Q: The target is DUF4440 domain-containing protein, from Methylophilaceae.
Target sequence: MTNSDFNAVATQLNQAWDAAFNVKDHAQVVSFYDDEATVLPAGAGQVNGKDALLTFWQGAIASGIVDHKLELIHAEADGNLAFQRGHWSAAVVNAEGQRQSFSGNVHLLYRKQADGNWKLLSHIWN
Starting binder sequence: SLSEEETLDLFRSIYDLLMRALDESGVTSPAMRNRFVDYHVEGFGFTPRRRRLFAAVRRERQAAQ

In silico complex, binder last:
């Protein structure tokens, strides 16, 4: 797969991930991950495997994180492995209804599955 | 936050996962393998501490080969 082809794929994957998170469907969010996936949240320890990821993303949604957006900066692929560097943003609404916005850099590693779909193997942000 | 030892253990697991993924995907070109490793350095390299620790793991693993 060429790099230009993967830019379109990464953009679509970002949009699908954002849509799943923003409708609060943590199971659909986790469906984008490889069975061996590792997530490394800002300032925290790793989250390994789909059972832990279900708990993690359910907790993120329950904590009030909304308006998540992934923006592609750069992506590359070589055969069945690919990566994206991007920018993420989101907001948190506290119990008093106050909104605070956050953003940072995100690094995503993808592995192509036997069915041809790309899944997240590594998801790291600051 | 994580201690230095906890961070090194985390980076070891990520490096080893990456190496397995490169091997299983048939990425054999040294240039491309270095590209994927350098990408992870940039991902962790937002601070000098993280860049130093990941570089230390890379050296540790390369010395074991």
């Amino acid at each position: 797969m060429t790099n230009s082809d993967f830019n379109a794929v990464a953009t679509q994957l970002n949009q699908a991930w954002d849509a799943a998170f923003n409708v609060k469907d943590h199971a659909q969010v986790v469906s984008f991950y490889d069975d061996e996936a590792t997530v490394l949240p800002a300032g925290a320890g790793q989250v390994n495997g789909k059972d832990a990821l279900l708990t993690f993303w359910q907790g993120a949604i329950a904590s009030g994180i909304v308006d998540h957006k992934l923006e592609l900066i750069h992506a590359e692929a070589d055969g069945n492995l690919a990566f994206q560097r991007g920018h993420w943003s989101a907001a948190v609404v506290n119990a008093e209804g106050q909104r605070q916005s956050f953003s940072g850099n995100v690094h995503l590693l993808y592995r192509k599955q036997a069915d041809g779909n790309w899944k997240l193997l590594s998801h790291i942000w600051n | 936050s994580l201690s230095e030892e906890e961070t090194l253990d985390l980076f070891r697991s990520i490096y080893d996962l990456l190496m397995r993924a490169l091997d299983e995907s048939g990425v054999t070109s040294p240039a491309m393998r270095n590209r994927f490793v350098d990408y992870h350095v940039e991902g962790f390299g937002f601070t000098p501490r993280r860049r130093r620790l990941f570089a230390a793991v890379r050296r540790e693993r390369q010395a074991a080969q």
Every structure and every binding outcome discussed here comes from computational prediction, not from measurement. The first candidate carries the swap F36V, in the binder's second helix. How does it compare with the starting design?

A: F36V is predicted to destabilize the complex severely, so the starting design remains the incumbent. There, the binder's Phe36 lies against the target's Asp78, Leu81, Ala82, Phe83 and Leu109. With Val36, the model finds no placement it can trust. Valine is smaller and not aromatic, so it probably leaves much of this largely hydrophobic patch uncovered.

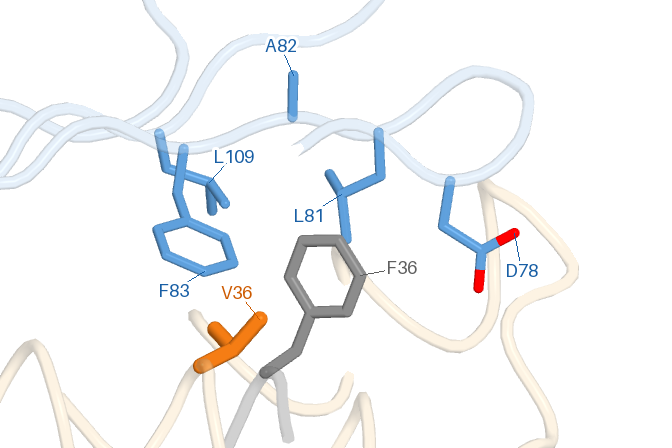
F36V in close-up, with the old side chain in gray, the new one in orange and target residues Asp78, Leu81, Ala82, Phe83 and Leu109 in blue. Here and below, any dashes link polar atoms that lie close in one sampled model; the description keeps to bonds found in a majority of the models.

Q: Next is A21G, in the binder's first helix. What happens when that small side chain is removed?

A: Predicted affinity falls sharply, and the incumbent stays. Ala21 touches the target's Leu81 through its single methyl group. Gly21 has no side chain to offer, and the modelled complex loses any dependable pose. A likely reason is that glycine makes a helix more flexible, though the contacts alone can't confirm it.

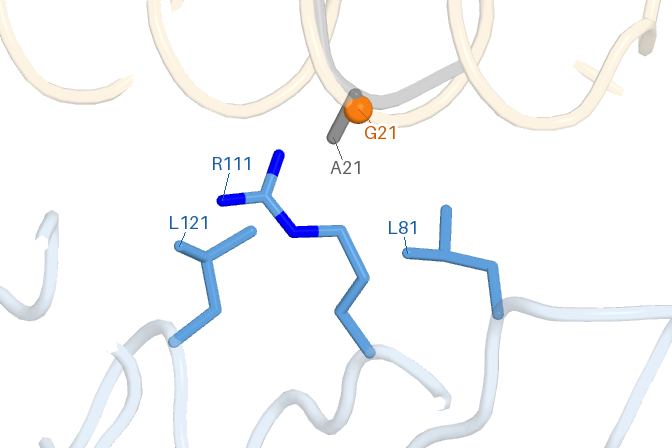
A21G, with the variant laid onto the earlier design's pose, near target residues Leu81, Arg111 and Leu121.

Q: The third candidate changes a residue that has no side chain to begin with: G43I, in helix 2. What does isoleucine do there?

A: G43I is expected to enhance affinity, and it becomes the new incumbent. Gly43 only grazes the target's His107. Ile43 rests against Asn105, Val106, His107 and Ile124, while its backbone hydrogen-bonds to Asn126. Nearby, the binder's Leu17 gains Thr38 and His40 gains His107. Tyr39 picks up His74 but gives up its contacts with Gln84 and His107. The gain probably comes from hydrophobic bulk where there was none.

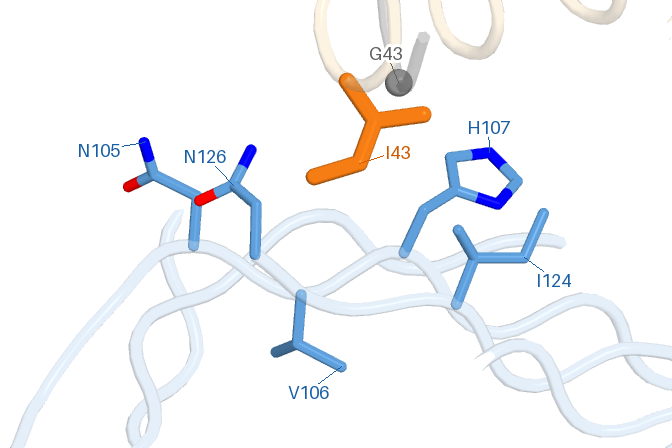
G43I beside target residues Asn105, Val106, His107, Ile124 and Asn126.

Q: With Ile43 in place, L22Y is tried in helix 1. Can tyrosine stand in for leucine?

A: It is expected to be a much weaker binder, so the incumbent is unchanged. Leu22 sits against the target's Leu81. Once it is Tyr22, no reliable pose emerges. Tyrosine is larger and carries a polar hydroxyl, which may fit poorly where a compact hydrophobic side chain had been.

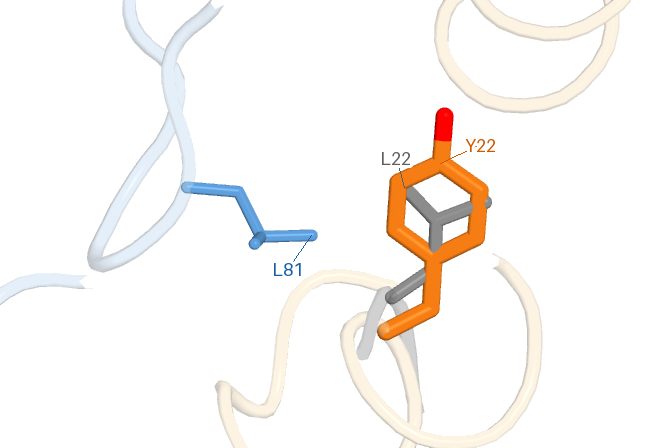
L22Y at target residue Leu81.

Q: L10Q also falls in helix 1, but it trades a hydrophobic side chain for a polar one. How does this candidate fare?

A: It is predicted to bind about as well as the incumbent, which is kept. Leu10 contacts the target's Leu40 and Gln46. Gln10 holds both, and its side chain adds a hydrogen bond to the backbone of Ala44. Elsewhere, the binder's Leu17 loses Thr38. A polar side chain is plausibly tolerated here because one of its neighbors, Gln46, is itself polar.

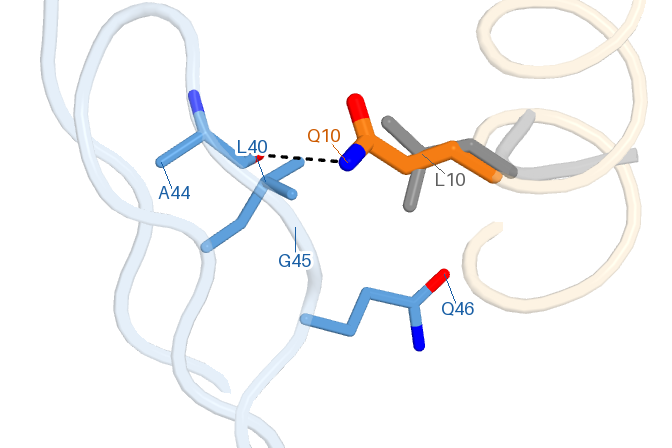
L10Q alongside target residues Leu40, Ala44, Gly45 and Gln46.

Q: In helix 2, the incumbent's Tyr39 reaches the target's His74, Phe83 and Arg85. What does Y39K do?

A: Y39K underperforms badly in silico and isn't carried forward. The model no longer gives a trustworthy pose, so none of Tyr39's three contacts can be counted on. The inference from charge is simple: lysine is positive, and so is Arg85 on the target.

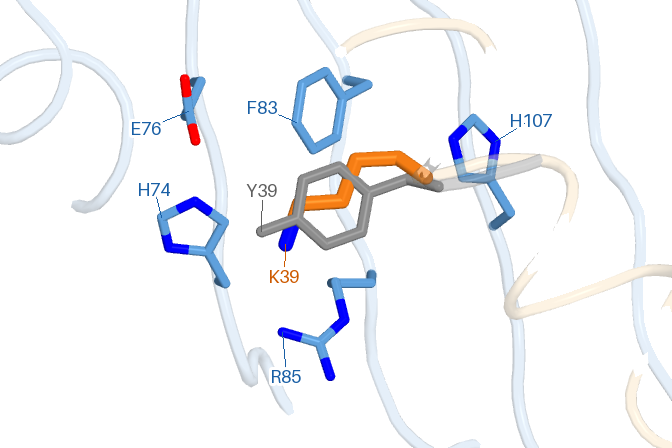
Y39K, with the variant laid onto the earlier design's pose, near target residues His74, Glu76, Phe83, Arg85 and His107.

Q: R35E reverses a charge in the same helix. What is the effect?

A: It is predicted to destabilize the complex by a wide margin, and the incumbent stands. Arg35 packs against the target's Glu76 and forms a salt bridge with it. Glu35 would put a negative charge where Glu76 already supplies one, so repulsion probably replaces attraction. No confident arrangement of the complex survives.

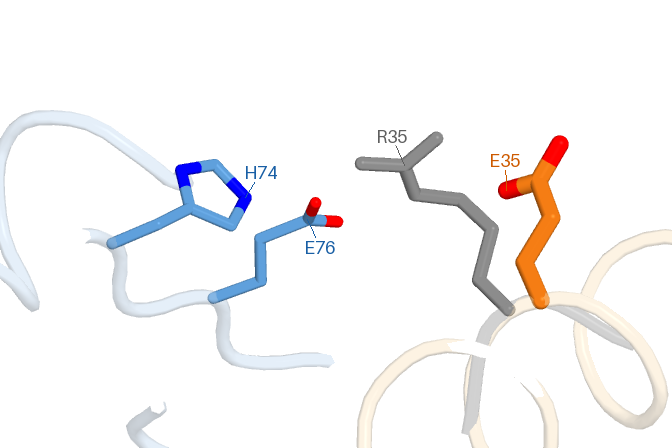
R35E, with the variant laid onto the earlier design's pose, near target residues His74 and Glu76.

Q: Position 22 comes up again, this time as L22Q. Does glutamine behave differently from tyrosine?

A: The predicted loss is again large, so Leu22 stays, but the modelled picture differs. Gln22 still touches the target's Leu81. Around it, the binder's Ile14 gains Leu40, Arg20 gains a salt bridge with Glu36, and Ser25 gains a backbone-to-backbone hydrogen bond with Asn80. Leu17 loses Thr38, and Tyr39 loses His74. The new contacts don't make up for the swap, perhaps because a polar amide is a poor partner for Leu81.

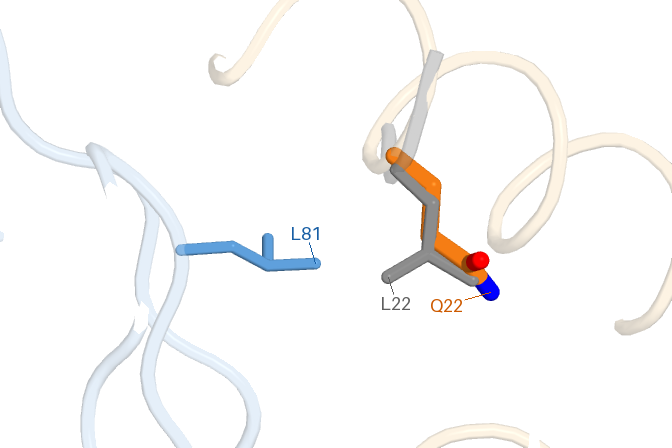
L22Q at target residue Leu81.

Q: E42R is another charge reversal in helix 2. How does it turn out?

A: Predicted affinity falls, though less drastically than with R35E, and the incumbent is retained. Glu42 packs on the target's Arg85 and pairs with it in a salt bridge. Arg42 instead brings a second positive charge close to Arg85, which probably accounts for the loss. The binder's Leu17 also drops its contact with Thr38.

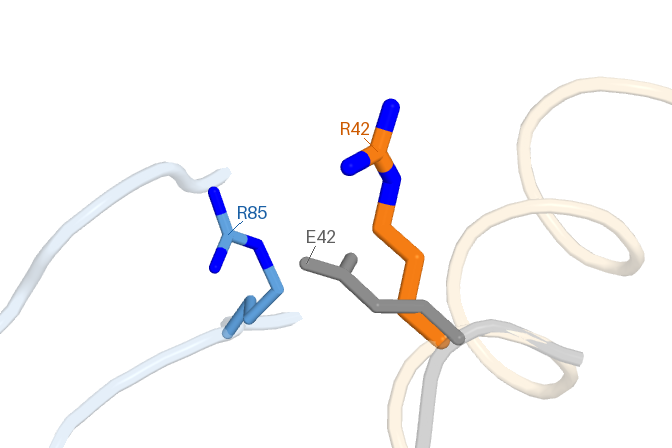
E42R next to target residue Arg85.

Q: Back at position 39, the candidate is now Y39E. What does a negative side chain do there?

A: Y39E outperforms the incumbent in silico and replaces it. Tyr39 had packed on the target's His74, Phe83 and Arg85. Glu39 keeps Phe83 and forms a salt bridge with Arg85, a pairing of opposite charges that probably helps. Glu42 loses its own salt bridge with Arg85, so that partner has in effect passed from one binder residue to another. Val27 also gains Leu81, while Arg35 gains Phe83 but comes near the like-charged Arg85.

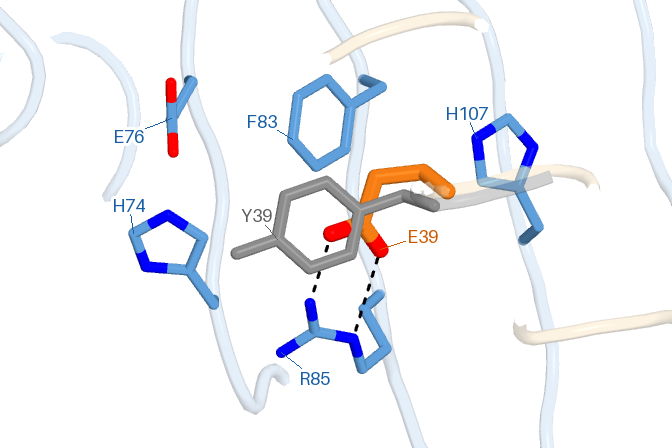
Y39E among target residues His74, Glu76, Phe83, Arg85 and His107.

Q: F36Y adds just a hydroxyl to the phenylalanine in helix 2. Is that enough to matter?

A: Yes: it is expected to reduce affinity, and Phe36 stays. Tyr36 still packs on the target's Leu81, Phe83 and Leu109. It adds contact with Asp78, plus hydrogen bonds to Asp78 and to the backbone of Leu81. Against that, it loses Ala82, while the binder's Ser25 loses Asn80 and Val27 loses both Asp78 and Leu81. The polar hydroxyl may sit badly in a mostly hydrophobic patch, whatever bonds it forms.

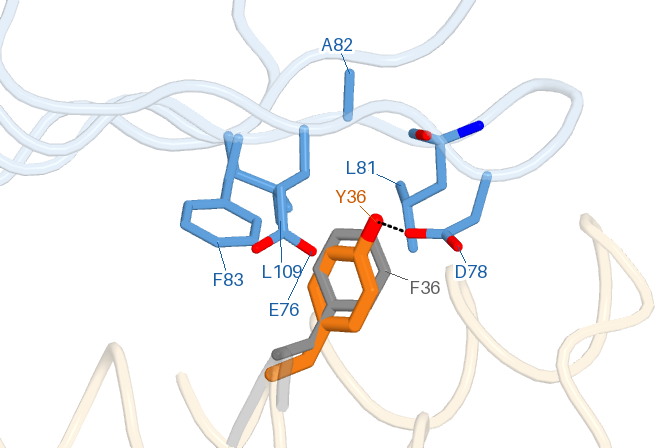
F36Y among target residues Glu76, Asp78, Leu81, Ala82, Phe83 and Leu109.

Q: I14L in helix 1 only rearranges a hydrophobic side chain. What changes?

A: The I14L candidate is expected to be a weaker binder, and it is dropped. Ile14 makes only slight contact with the target's Thr38, Gln46 and Ile124. Leu14 packs on Thr38 more firmly, but the binder's Leu17 lets go of that same residue. One contact is traded for another, which doesn't clearly explain the decline.

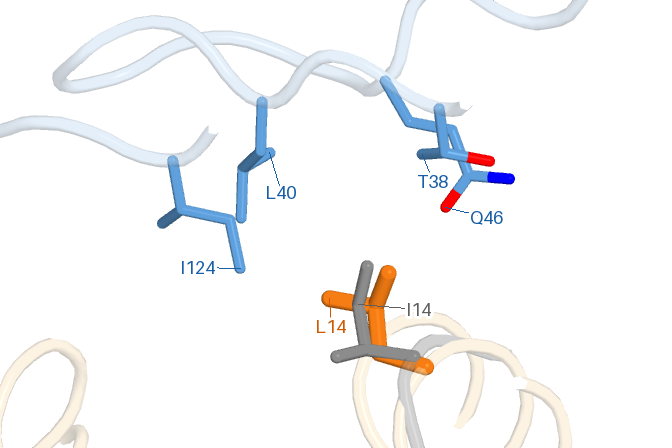
I14L near target residues Thr38, Leu40, Gln46 and Ile124.

Q: Leu17 itself is next, with L17F. It touches the target's Thr38 and Leu121. What does an aromatic ring do in its place?

A: This swap is predicted to stabilize the complex, and the candidate carrying it becomes the incumbent. Phe17 keeps both Thr38 and Leu121, and the binder's Ser25 gains Leu81. Since the direct partners are the same, the benefit may come from the larger hydrophobic surface that phenylalanine lays against them.

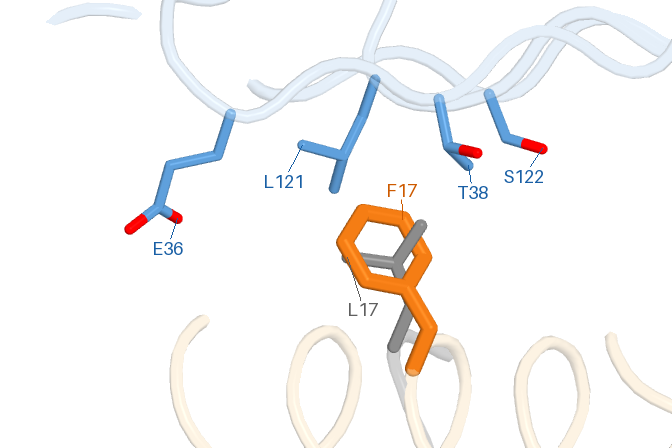
L17F near target residues Glu36, Thr38, Leu121 and Ser122.

Q: F44L goes the other way, from aromatic to aliphatic, in helix 2. How does it compare?

A: Predicted affinity rises, and F44L is carried forward. The contacts don't say why. Phe44 packs on the target's Leu40 and Ile124, whereas Leu44 keeps only Ile124. The binder's Leu18 also loses Leu109, and Glu42 loses its packing on Arg85. On contacts alone, one would expect a decline.

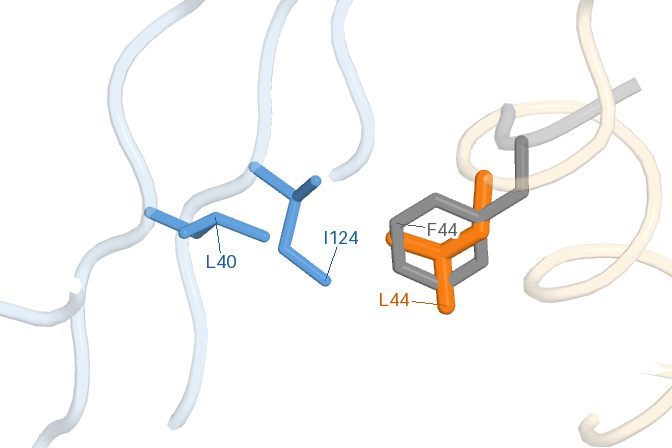
F44L beside target residues Leu40 and Ile124.

Q: I43L returns to the isoleucine introduced earlier. Does leucine serve equally well?

A: No, it underperforms the incumbent in silico, and Ile43 remains. Leu43 keeps Asn105, Val106, His107 and Ile124, keeps the backbone hydrogen bond to Asn126, and even adds Trp125. The binder's Arg35 also moves out of Arg85's immediate neighborhood. Nothing in these contacts accounts for the drop. The two side chains differ only in where they branch, so shape may matter.

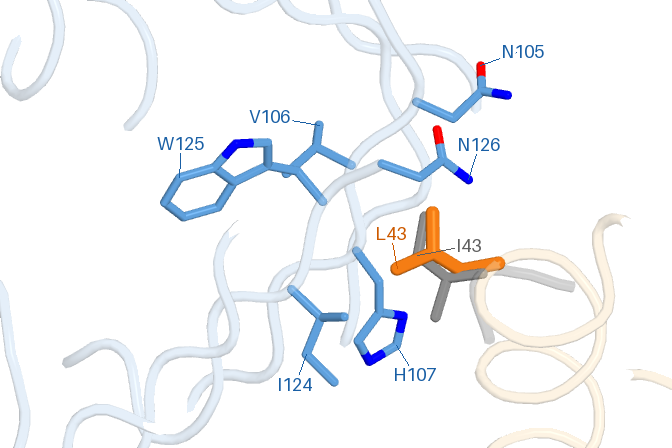
I43L among target residues Asn105, Val106, His107, Ile124, Trp125 and Asn126.

Q: F36S puts a small polar residue at position 36. What is predicted?

A: A severe loss of affinity, so the incumbent keeps Phe36. That ring covers the target's Leu81, Ala82, Phe83 and Leu109, and with Ser36 the model offers no credible pose. Serine is both small and polar, so it probably can't replace the hydrophobic surface that is lost.

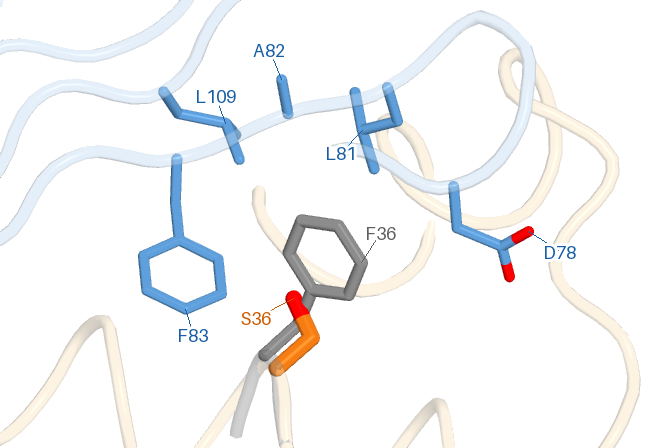
F36S, with the variant laid onto the earlier design's pose, near target residues Asp78, Leu81, Ala82, Phe83 and Leu109.

Q: R35F swaps a charge for an aromatic ring in helix 2. Arg35 packs on Phe83 as well as Glu76, so how does phenylalanine do?

A: R35F is expected to be a far weaker binder, and the incumbent holds. Arg35 has a salt bridge with the target's Glu76 and a hydrogen bond to His74, despite sitting near the like-charged Arg85. Phe35 can form no salt bridge, which probably matters most, and the predicted pose is no longer dependable.

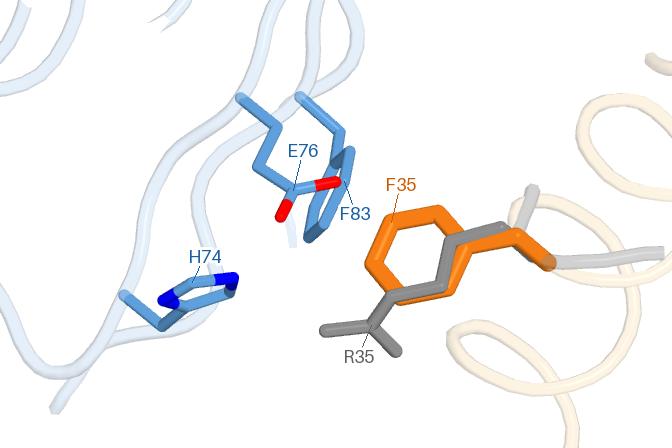
R35F near target residues His74, Glu76 and Phe83.

Q: Which design is the overall best, and how far is it from the start?

A: The best is the incumbent that carries G43I, Y39E, L17F and F44L together. It is predicted to bind far better than the starting design, with a confidently modelled interface.
Final binder sequence: SLSEEETLDLFRSIYDFLMRALDESGVTSPAMRNRFVDEHVEILGFTPRRRRLFAAVRRERQAAQ

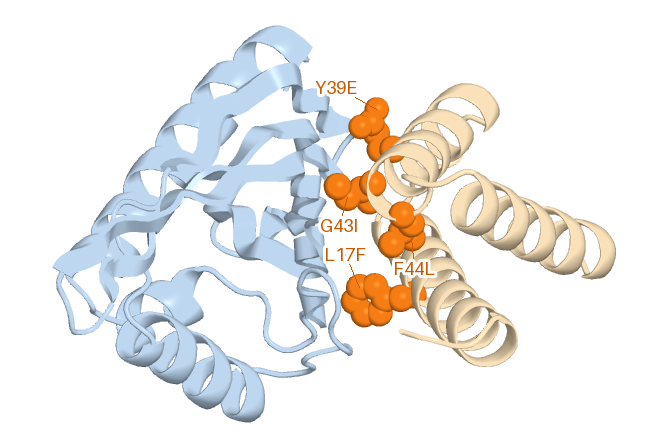
The whole final complex, with the target in pale blue, the binder in pale orange and the side chains that differ from the start shown as orange spheres.

Q: So what does this target want from a binder?

A: The predictions favor a hydrophobic core edged with well-matched charges. Phe36 is central, over Leu81, Ala82, Phe83 and Leu109: valine and serine fail badly there, and even tyrosine costs affinity. Against Leu81, leucine is favored at position 22 over tyrosine or glutamine, and alanine at 21 over glycine.

Charge should oppose charge. Position 35 needs arginine facing Glu76, since both glutamate and phenylalanine are heavily penalized. Position 39 favors glutamate facing Arg85, and lysine there is to be avoided. At 42, arginine is also unfavorable, although it was tried only while Tyr39 was present.

Along the rest of the interface, the predictions favor isoleucine at 43 over glycine or leucine, phenylalanine at 17 over leucine, isoleucine at 14 over leucine, and leucine at 44 over phenylalanine. The contacts leave the preferences at 14 and 44 unexplained. Position 10 is more forgiving, accepting leucine or glutamine about equally.

Finally, counting contacts is a poor guide: F36Y and I43L gain some and are still predicted to be worse, while F44L loses some and is predicted to be better.